# Designing a minibinder for a DUF4065 domain-containing protein

The target is a DUF4065 domain-containing protein from an unclassified Nitrosopumilus.

Target sequence: MVLFADNSTIRILNSFCDVSMNEFDNRLKLQKIAFLAQKLGAVGGFTFSWYKRGPYSPSLTQALFQCEQVGQLGKKQQLKPHEEKIIEQIIKLTGENGVDDPKILELHASVWYLIPDWQEPPNIEHVISVMSSEKPAYSQAEVSQAISNVLKFRKTAAA

Starting binder: DEDLFEKIERKLYRLYKKYYAVQSSHHHHHHHHHHHSSSSSEAAAAEAAKILAKIEKLLKAFEKLYNFEDDEEDAEEIRSILKKAQ

Co-folded model of the target and the binder:
């Protein structure tokens, strides 16, 4: 039996998001929000890799289907204060309307993926170069703003 | 032209949905009765194993897509996997 009640990433998705698995765009939205939540400190254990549409975790997809199968997908539970803070930080990072915008979510998740937690100082030119090459639909101004937004919330691994 | 990531993700979605549906039904029947429908149980288990094998192949295809470099040989292998998983 899998205990999703103890997974902070799943709890955040269930409480904060439309958790429908029926549409590709919504499955991608869940992936980006989960990635950002884990970067902000949610305990989830999902490993994300770089793909054409930004960070993606096949193990999260598997966990969400397990949740659905046992009737726990979309079940709201009282969030811990730390989890509520993470939601506030996601909204502040992407803007209030950005949490429902696949492009804004992909942009911020992609930018954050390219700045590893251990890297100080961040390699801003590398991020701009990769985004320009791999995702040319985003302007340099959009990428630079997303970098600035991410750096406000980024946490370095244990000091 | 074709977005391989989207095709693989959609196929993975469909396979996981099938796998867990078969897996859930199989477990329910075995817990409740000492009754005689063993061929139905074996067919469900065999179907689940087939689906799991397809999922594992597809996950290996995802591993080939997750780096930053395009490789046409890997792309062709992935397309072959997608056709065979039909």
């Amino acid at each position: 039996m899998v205990l999703f009640a103890d997974n902070s990433t799943i709890r955040i998705l269930n409480s904060f998001c439309d958790v429908s698995m029926n549409e590709f765009d919504n499955r991608l939205k869940l992936q980006k929000i989960a990635f950002l939540a884990q970067k902000l400190g949610a305990v989830g254990g999902f490993t994300f890799s770089w793909y054409k549409r930004g960070p993606y975790s096949p193990s999260l997809t598997q966990a969400l289907f397990q949740c659905e199968q046992v009737g726990q997908l979309g079940k709201k539970q009282q969030l811990k204060p730390h989890e509520e803070k993470i939601i506030e930080q996601i909204i502040k990072l992407t803007g209030e309307n950005g949490v429902d915008d696949p492009k804004i979510l992909e942009l911020h998740a992609s930018v954050w993926y390219l700045i590893p937690d251990w890297q100080e100082p961040p390699n801003i030119e590398h991020v701009i170069s990769v985004m320009s090459s791999e995702k040319p639909a985003y302007s340099q101004a959009e990428v630079s703003q997303a970098i600035s937004n991410v750096l406000k919330f980024r946490k370095t691994a244990a000091a | 032209d074709e977005d391989l990531f989207e095709k693989i993700e959609r196929k993975l979605y469909r396979l996981y949905k099938k796998y867990y549906a078969v897996q859930s039904s199989h477990h329910h029947h075995h817990h409740h009765h000492h009754h005689h429908s063993s061929s139905s149980s074996e067919a469900a288990a065999a179907e689940a194993a087939k689906i799991l094998a397809k999922i594992e192949k597809l996950l290996k295809a995802f591993e080939k897509l997750y780096n930053f470099e395009d490789d046409e040989e890997d792309a062709e292998e992935i397309r072959s996997i997608l056709k065979k998983a039909q």

Nothing here is measured in an assay: all structures and effects on binding are model predictions.

## Step 1: E9G + F68P

We evaluate E9G + F68P, and this binder is predicted to bind far more weakly than the start, with no reliable placement on the target. Binder E9, in helix 1, normally lies against target F24 and Y56 and forms a salt bridge with R27. Glycine offers neither charge nor packing surface, and it tends to loosen helices. Binder F68 has no stable contact to lose, though proline could distort its loop. The start remains the working design.

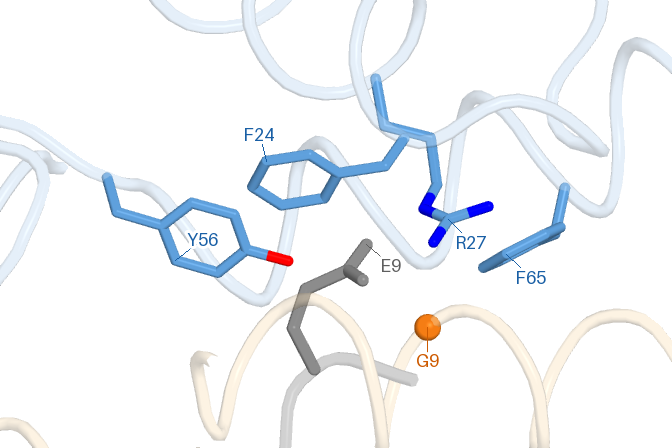
E9G beside target F24, R27, Y56 and F65, with the old side chain in gray, the new residue in orange and the target's residues in blue. Each close-up shows one of several predicted models, with close polar atoms joined by dashes; the text counts only contacts that most of the models share.

## Step 2: F5Y + E9L + F68L

The prediction for F5Y + E9L + F68L is a large setback, without a trustworthy complex. Binder F5, in helix 1, nestles among target F24, L28, Y51, R53 and Y56, where tyrosine's extra hydroxyl may be hard to bury. Leucine at binder position 9 suits a helix but cannot pair with target R27. Either could explain the loss, and the loop mutation may contribute. None is kept.

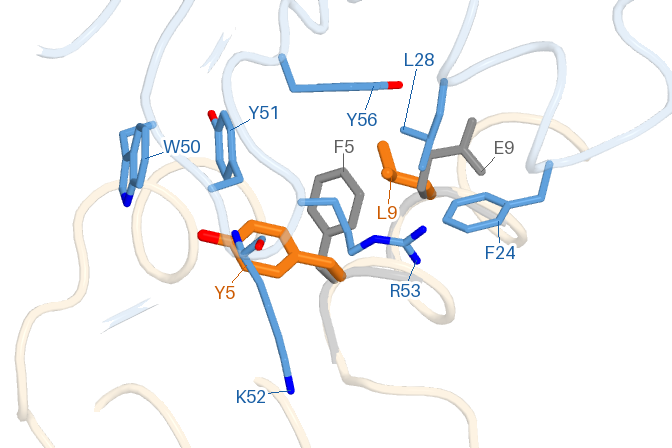
F5Y + E9L laid onto the earlier design's pose, near target F24, L28, Y51, R53 and Y56.

## Step 3: R10H

With R10H, predicted affinity for the target rises. The binder's arginine in helix 1 only grazes target R27, whereas histidine rests against target F24. Removing a positive charge near another arginine plausibly helps, as may the meeting of two rings. Elsewhere, binder F62 gains a backbone hydrogen bond to target Y51, while binder Y20 stops packing against target Q66. R10H enters the working design.

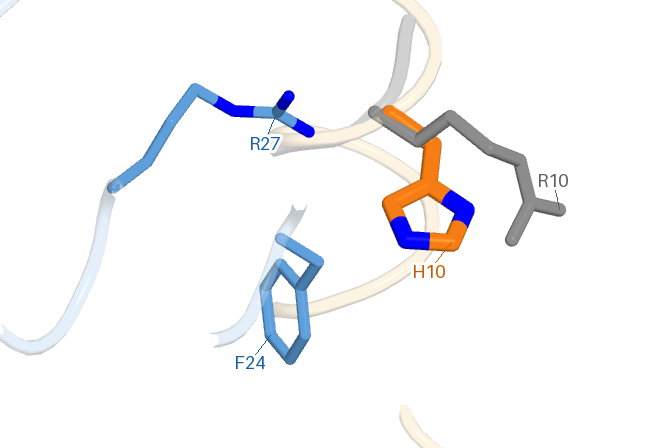
R10H next to target F24 and R27.

## Step 4: D3Y + F62L + L65M

On evaluation, D3Y + F62L + L65M is expected to bind much more weakly than the working design, and its position on the target is uncertain. In helix 2, binder F62 contacts target Y51, Y56 and P58, and binder L65 also leans on that Y51. Leucine may cover these rings less well than phenylalanine. Binder D3, in a loop, also gives up a negative charge near target K52. All three are dropped.

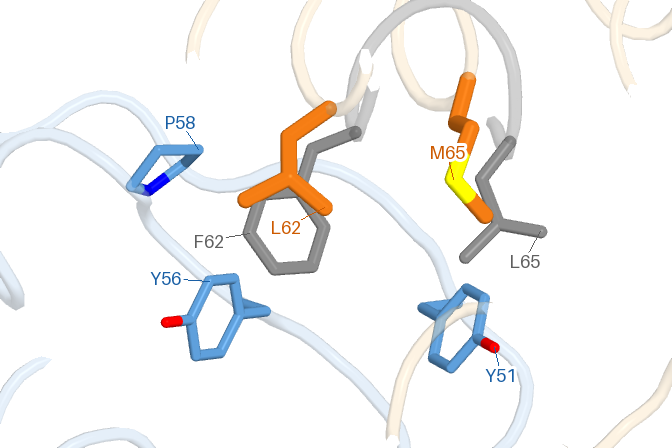
F62L + L65M with target Y51, Y56 and P58.

## Step 5: E9L + H10M + L59M

In summary, E9L + H10M + L59M is a major predicted setback, and no convincing bound structure emerges. The binder trades E9, its partner for target R27, and H10, its ring against target F24, for nonpolar chains. Binder L59, in helix 2, only skims target P58 and Q62 beforehand. The missing salt bridge is again a suspect, though it is not tested alone. The working design stands.

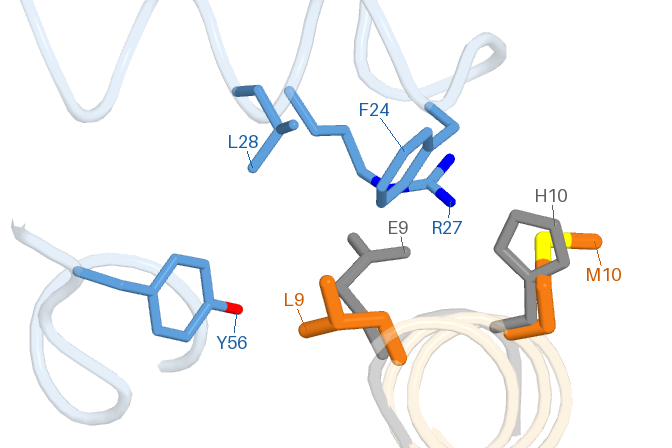
E9L + H10M laid onto the earlier design's pose, near target F24, R27, L28 and Y56.

## Step 6: Y13H + F62Y

With Y13H + F62Y, computed affinity falls sharply, leaving no dependable contacts to inspect. Binder Y13, in helix 1, spans target N22, R27 and F65, a reach that the smaller histidine may lack. Tyrosine at binder position 62 brings a hydroxyl to a patch of target rings, where it might be crowded or lack a hydrogen-bond partner. Neither is carried forward.

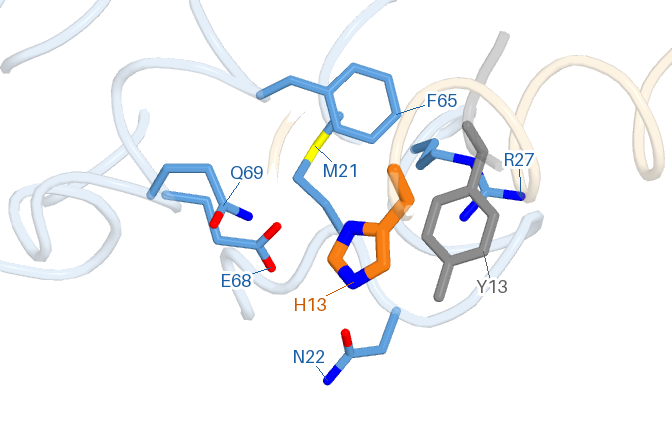
Y13H among target M21, N22, R27, F65, E68 and Q69.

## Step 7: E6W + K17N

We evaluate E6W + K17N, both in helix 1, and modelled binding is far weaker than the working design's. The binder finds no clear place to sit. Binder E6 originally lies against target F24, where a bulky tryptophan may not fit. Binder K17 brushes target N22, F65 and E68, so asparagine could forfeit a mild attraction to that glutamate. The pair is discarded.

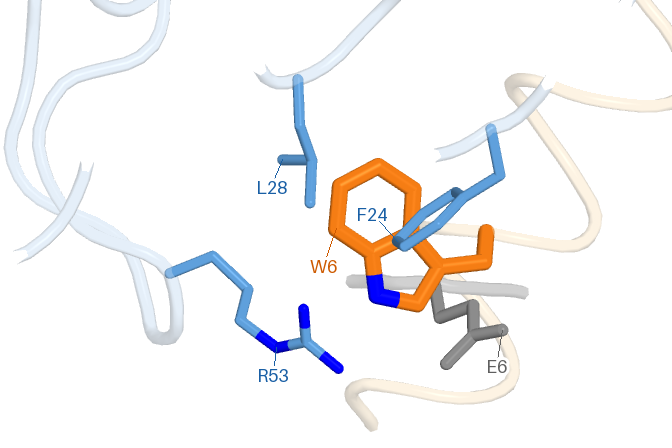
E6W near target F24, L28 and R53.

## Step 8: F5W + F62Y

The computed verdict on F5W + F62Y is a large setback, with no credible docking. Binder F5 and F62 both press against target Y51 and Y56, one from each helix. The replacements stay aromatic but add bulk and a polar group, which suggests that at least one site needs phenylalanine's particular fit. Both phenylalanines stay.

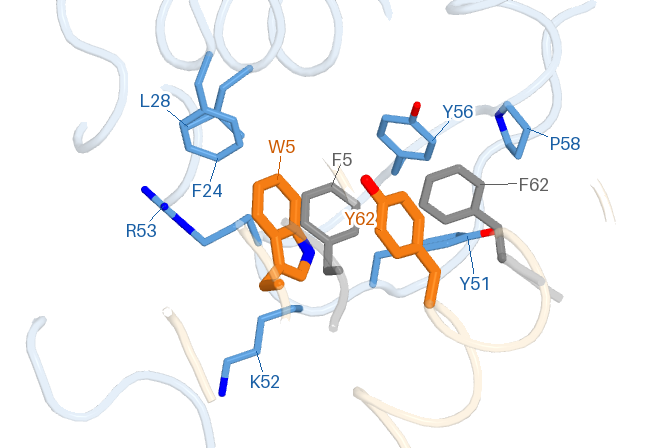
F5W + F62Y with target F24, L28, Y51, R53, Y56 and P58.

## Step 9: L59A

With L59A alone, predicted affinity drops steeply and the binding arrangement becomes uncertain. Binder L59 makes only glancing contact with target P58 and Q62, so the contacts do not explain a loss this large. Leucine's shape may support nearby binder F62 or help hold the helices together. The working design keeps L59.

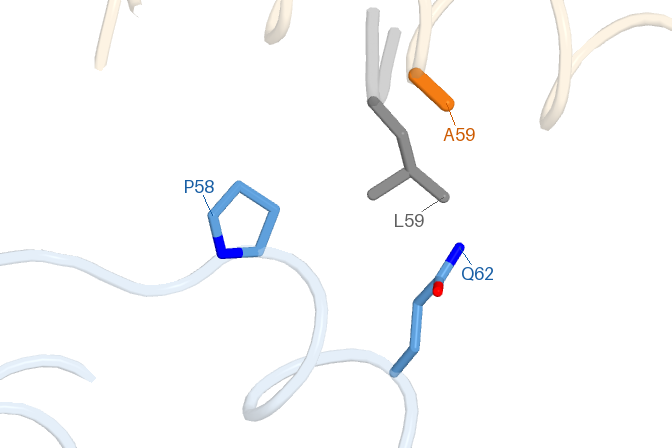
L59A beside target P58 and Q62.

## Step 10: E9V + F62L + L65Y

Evaluating E9V + F62L + L65Y gives far weaker predicted binding than the working design and no well-defined complex. Valine at binder position 9 cannot form the salt bridge to target R27 and is less comfortable in a helix. Binder positions 62 and 65 both meet target Y51, and moving the aromatic ring from one to the other may spoil that fit. The set is rejected.

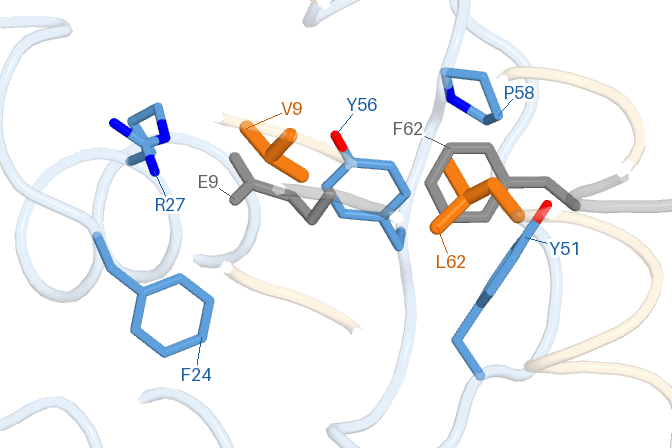
F62L + E9V with target F24, R27, Y51, Y56 and P58.

## Step 11: Y20F + Y66A

Y20F + Y66A amounts to a predicted improvement. In helix 1, binder F20 keeps the tyrosine's contacts with target F65 and Q69, so the hydroxyl seems dispensable. In the loop after helix 2, binder Y66 touches target S49, W50 and Y51, while alanine reaches only Y51. These contacts do not account for a gain, though a smaller residue might let the loop settle better. Both join the working design.

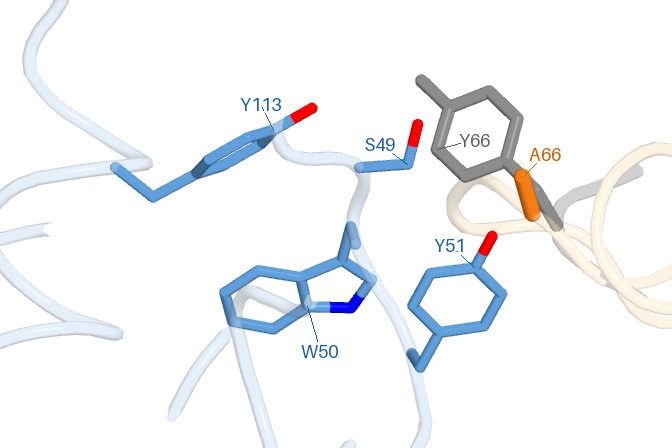
Y66A near target S49, W50, Y51 and Y113.

## Step 12: L12H + H27Y + N67G

With L12H + H27Y + N67G, modelled affinity rises. Binder L12, in helix 1, hardly reaches target Y56 and T61, whereas histidine settles against T61 and may better suit that polar neighbour. Binder position 27, further along the helix, has no lasting target contact either way. In the loop, binder G67 preserves the hydrogen bond to target W50, which joins the backbones and needs no side chain. All three are kept, with their separate effects unknown.

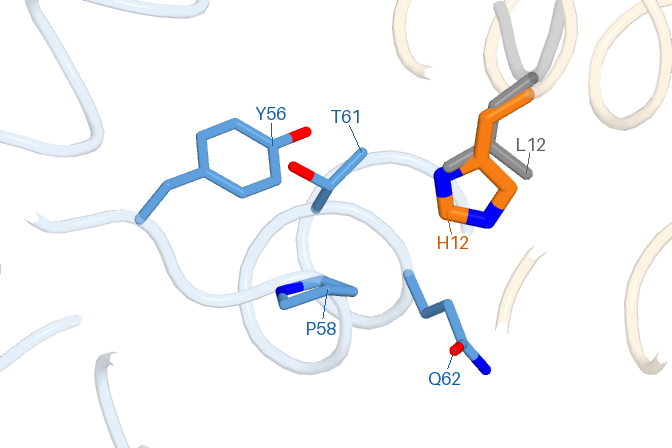
L12H with target Y56, P58, T61 and Q62.

## Step 13: Y16A + F20K + S24K

We evaluate Y16A + F20K + S24K, all in helix 1, and this binder is predicted to bind more strongly than the working design. Binder A16 still touches target F65 but loses the tyrosine's packing and hydrogen bond with Q62. Binder K20 retains target Q69 while releasing F65 and Q66, and binder K24 loses serine's faint touch on Q69. Binder F68 also leaves target E134.

The compensation may come from binder H12, which now hydrogen-bonds to target Q62 and lies against both Q62 and F65. Trimming the tyrosine one helical turn away plausibly makes room for it. All three mutations are carried forward.

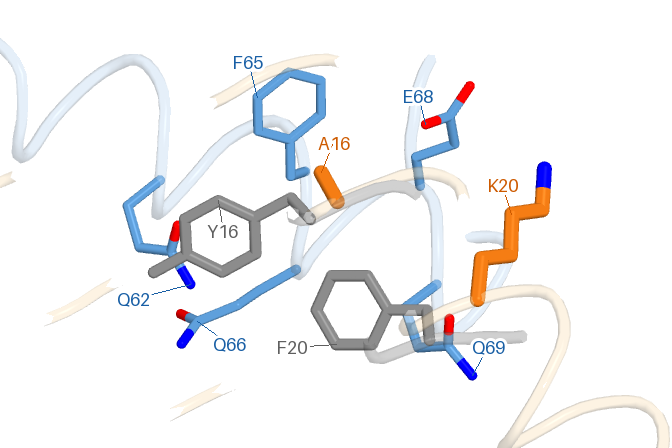
F20K + Y16A among target Q62, F65, Q66, E68 and Q69.

## Step 14: H10K + Y13A + K20F

The prediction for H10K + Y13A + K20F is a roughly neutral change. Binder H10 has no persistent contact by now, and lysine there reaches target F24. Binder A13 keeps target R27 and F65 but loses N22, while binder F20 spreads over target Q62, F65, Q66 and Q69. Among other shifts, binder E9 gains a hydrogen bond to target Y56, and binder H12 exchanges target F65 for P58. Gains and losses appear to cancel, and the working design is unchanged.

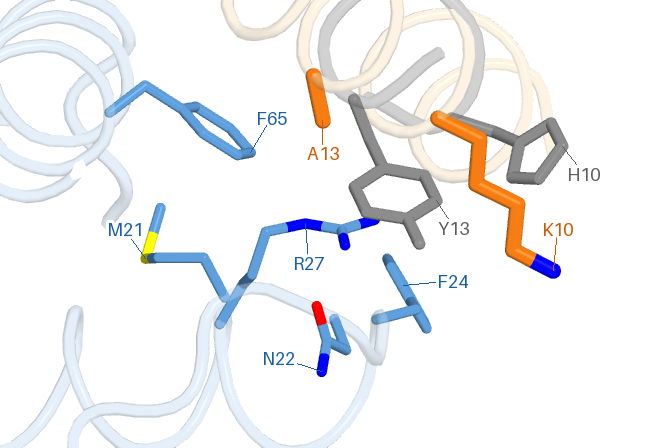
Y13A + H10K with target M21, N22, F24, R27 and F65.

## Step 15: K20F + S25D + L59D

With K20F + S25D + L59D, expected affinity falls. Binder F20 adds target F65 and Q66 to its contacts, and position 25 in helix 1 stays off the interface. Binder L59 now rests on target P58, but aspartate only skirts P58 and Q62. Binder H12 also loses target F65, and binder F68 loses target Y113. Given step 9, removing the leucine is a likely cause. None is adopted.

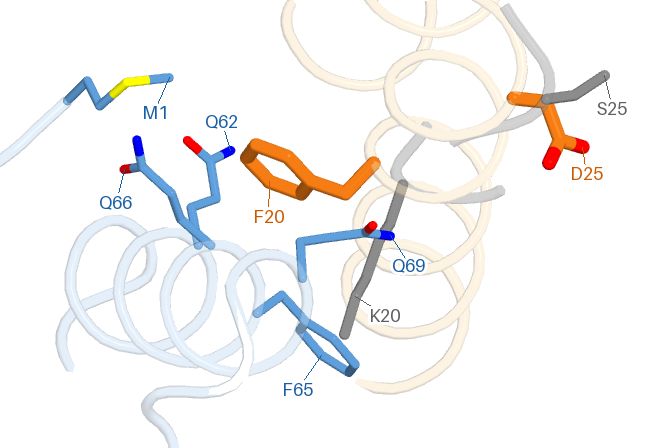
K20F + S25D, with the old binder laid onto the new pose, near target M1, Q62, F65, Q66 and Q69.

## Step 16: Y13A + K20F + A21K

On evaluation, Y13A + K20F + A21K is predicted to bind about as strongly as the working design. Binder A13 again gives up target N22, and binder F20 covers target Q62, F65, Q66 and Q69. Next to it, binder K21 reaches target Q69, which alanine does not. Smaller shifts go both ways: binder K17 gains target F65, for example, while binder H12 loses it. The added packing brings no net benefit, so the working design stays.

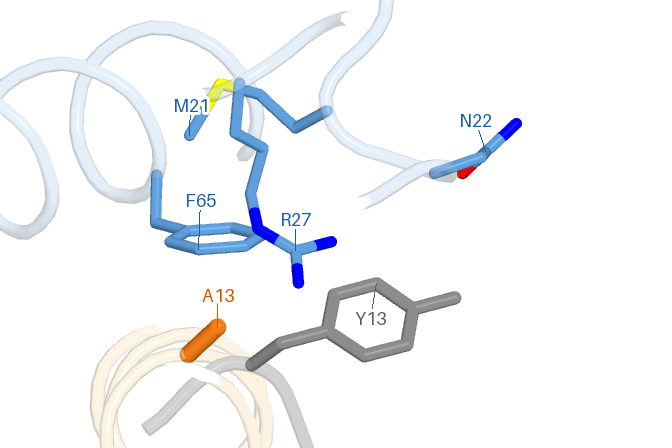
Y13A beside target M21, N22, R27 and F65.

## The final design

The best design comes from step 13 and is predicted to bind far better than the start, with a confidently modelled interface. It carries R10H + L12H + Y16A + Y20K + S24K + H27Y + Y66A + N67G.

Final binder: DEDLFEKIEHKHYRLAKKYKAVQKSHYHHHHHHHHHSSSSSEAAAAEAAKILAKIEKLLKAFEKLAGFEDDEEDAEEIRSILKKAQ

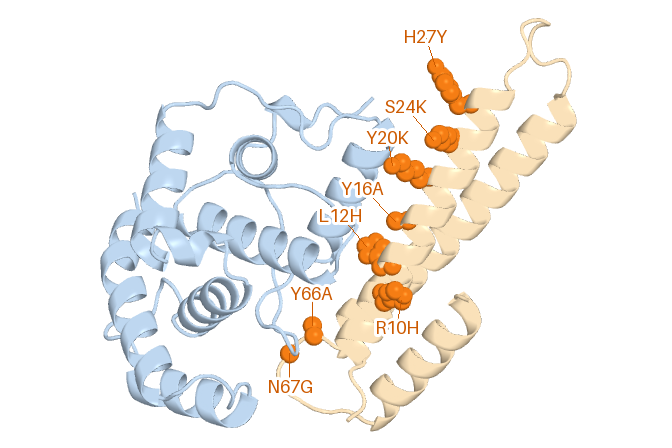
The final complex, with the target in pale blue, the binder in pale orange and side chains that differ from the start as orange spheres.

## What this target wants

The predictions favor a binder that fits closely against target F24, Y51, Y56 and P58, using phenylalanines at binder positions 5 and 62 and leucines at 59 and 65. They also favor glutamate at binder position 9, paired with target R27. Every variant that alters one of these residues fares worse, although only L59 is changed in isolation.

Around that core, the favored binder has histidine at 12 facing target T61 and Q62, with a small residue at 16 beside it. Histidine is preferred to arginine at binder position 10, near target R27. In the binder's loop, small residues at 66 and 67 accompany a backbone hydrogen bond to target W50, while binder F68 lies against target W50, Y113, L114 and V130. Binder positions 13 and 20 appear more tolerant, at least in the combinations tried.

The predictions argue against removing the binder's charge at 9, resizing its core phenylalanines or trimming L59 because its contact looks slight. Nor do they reward bulk for its own sake: two of the improving steps include replacing an interface tyrosine with alanine.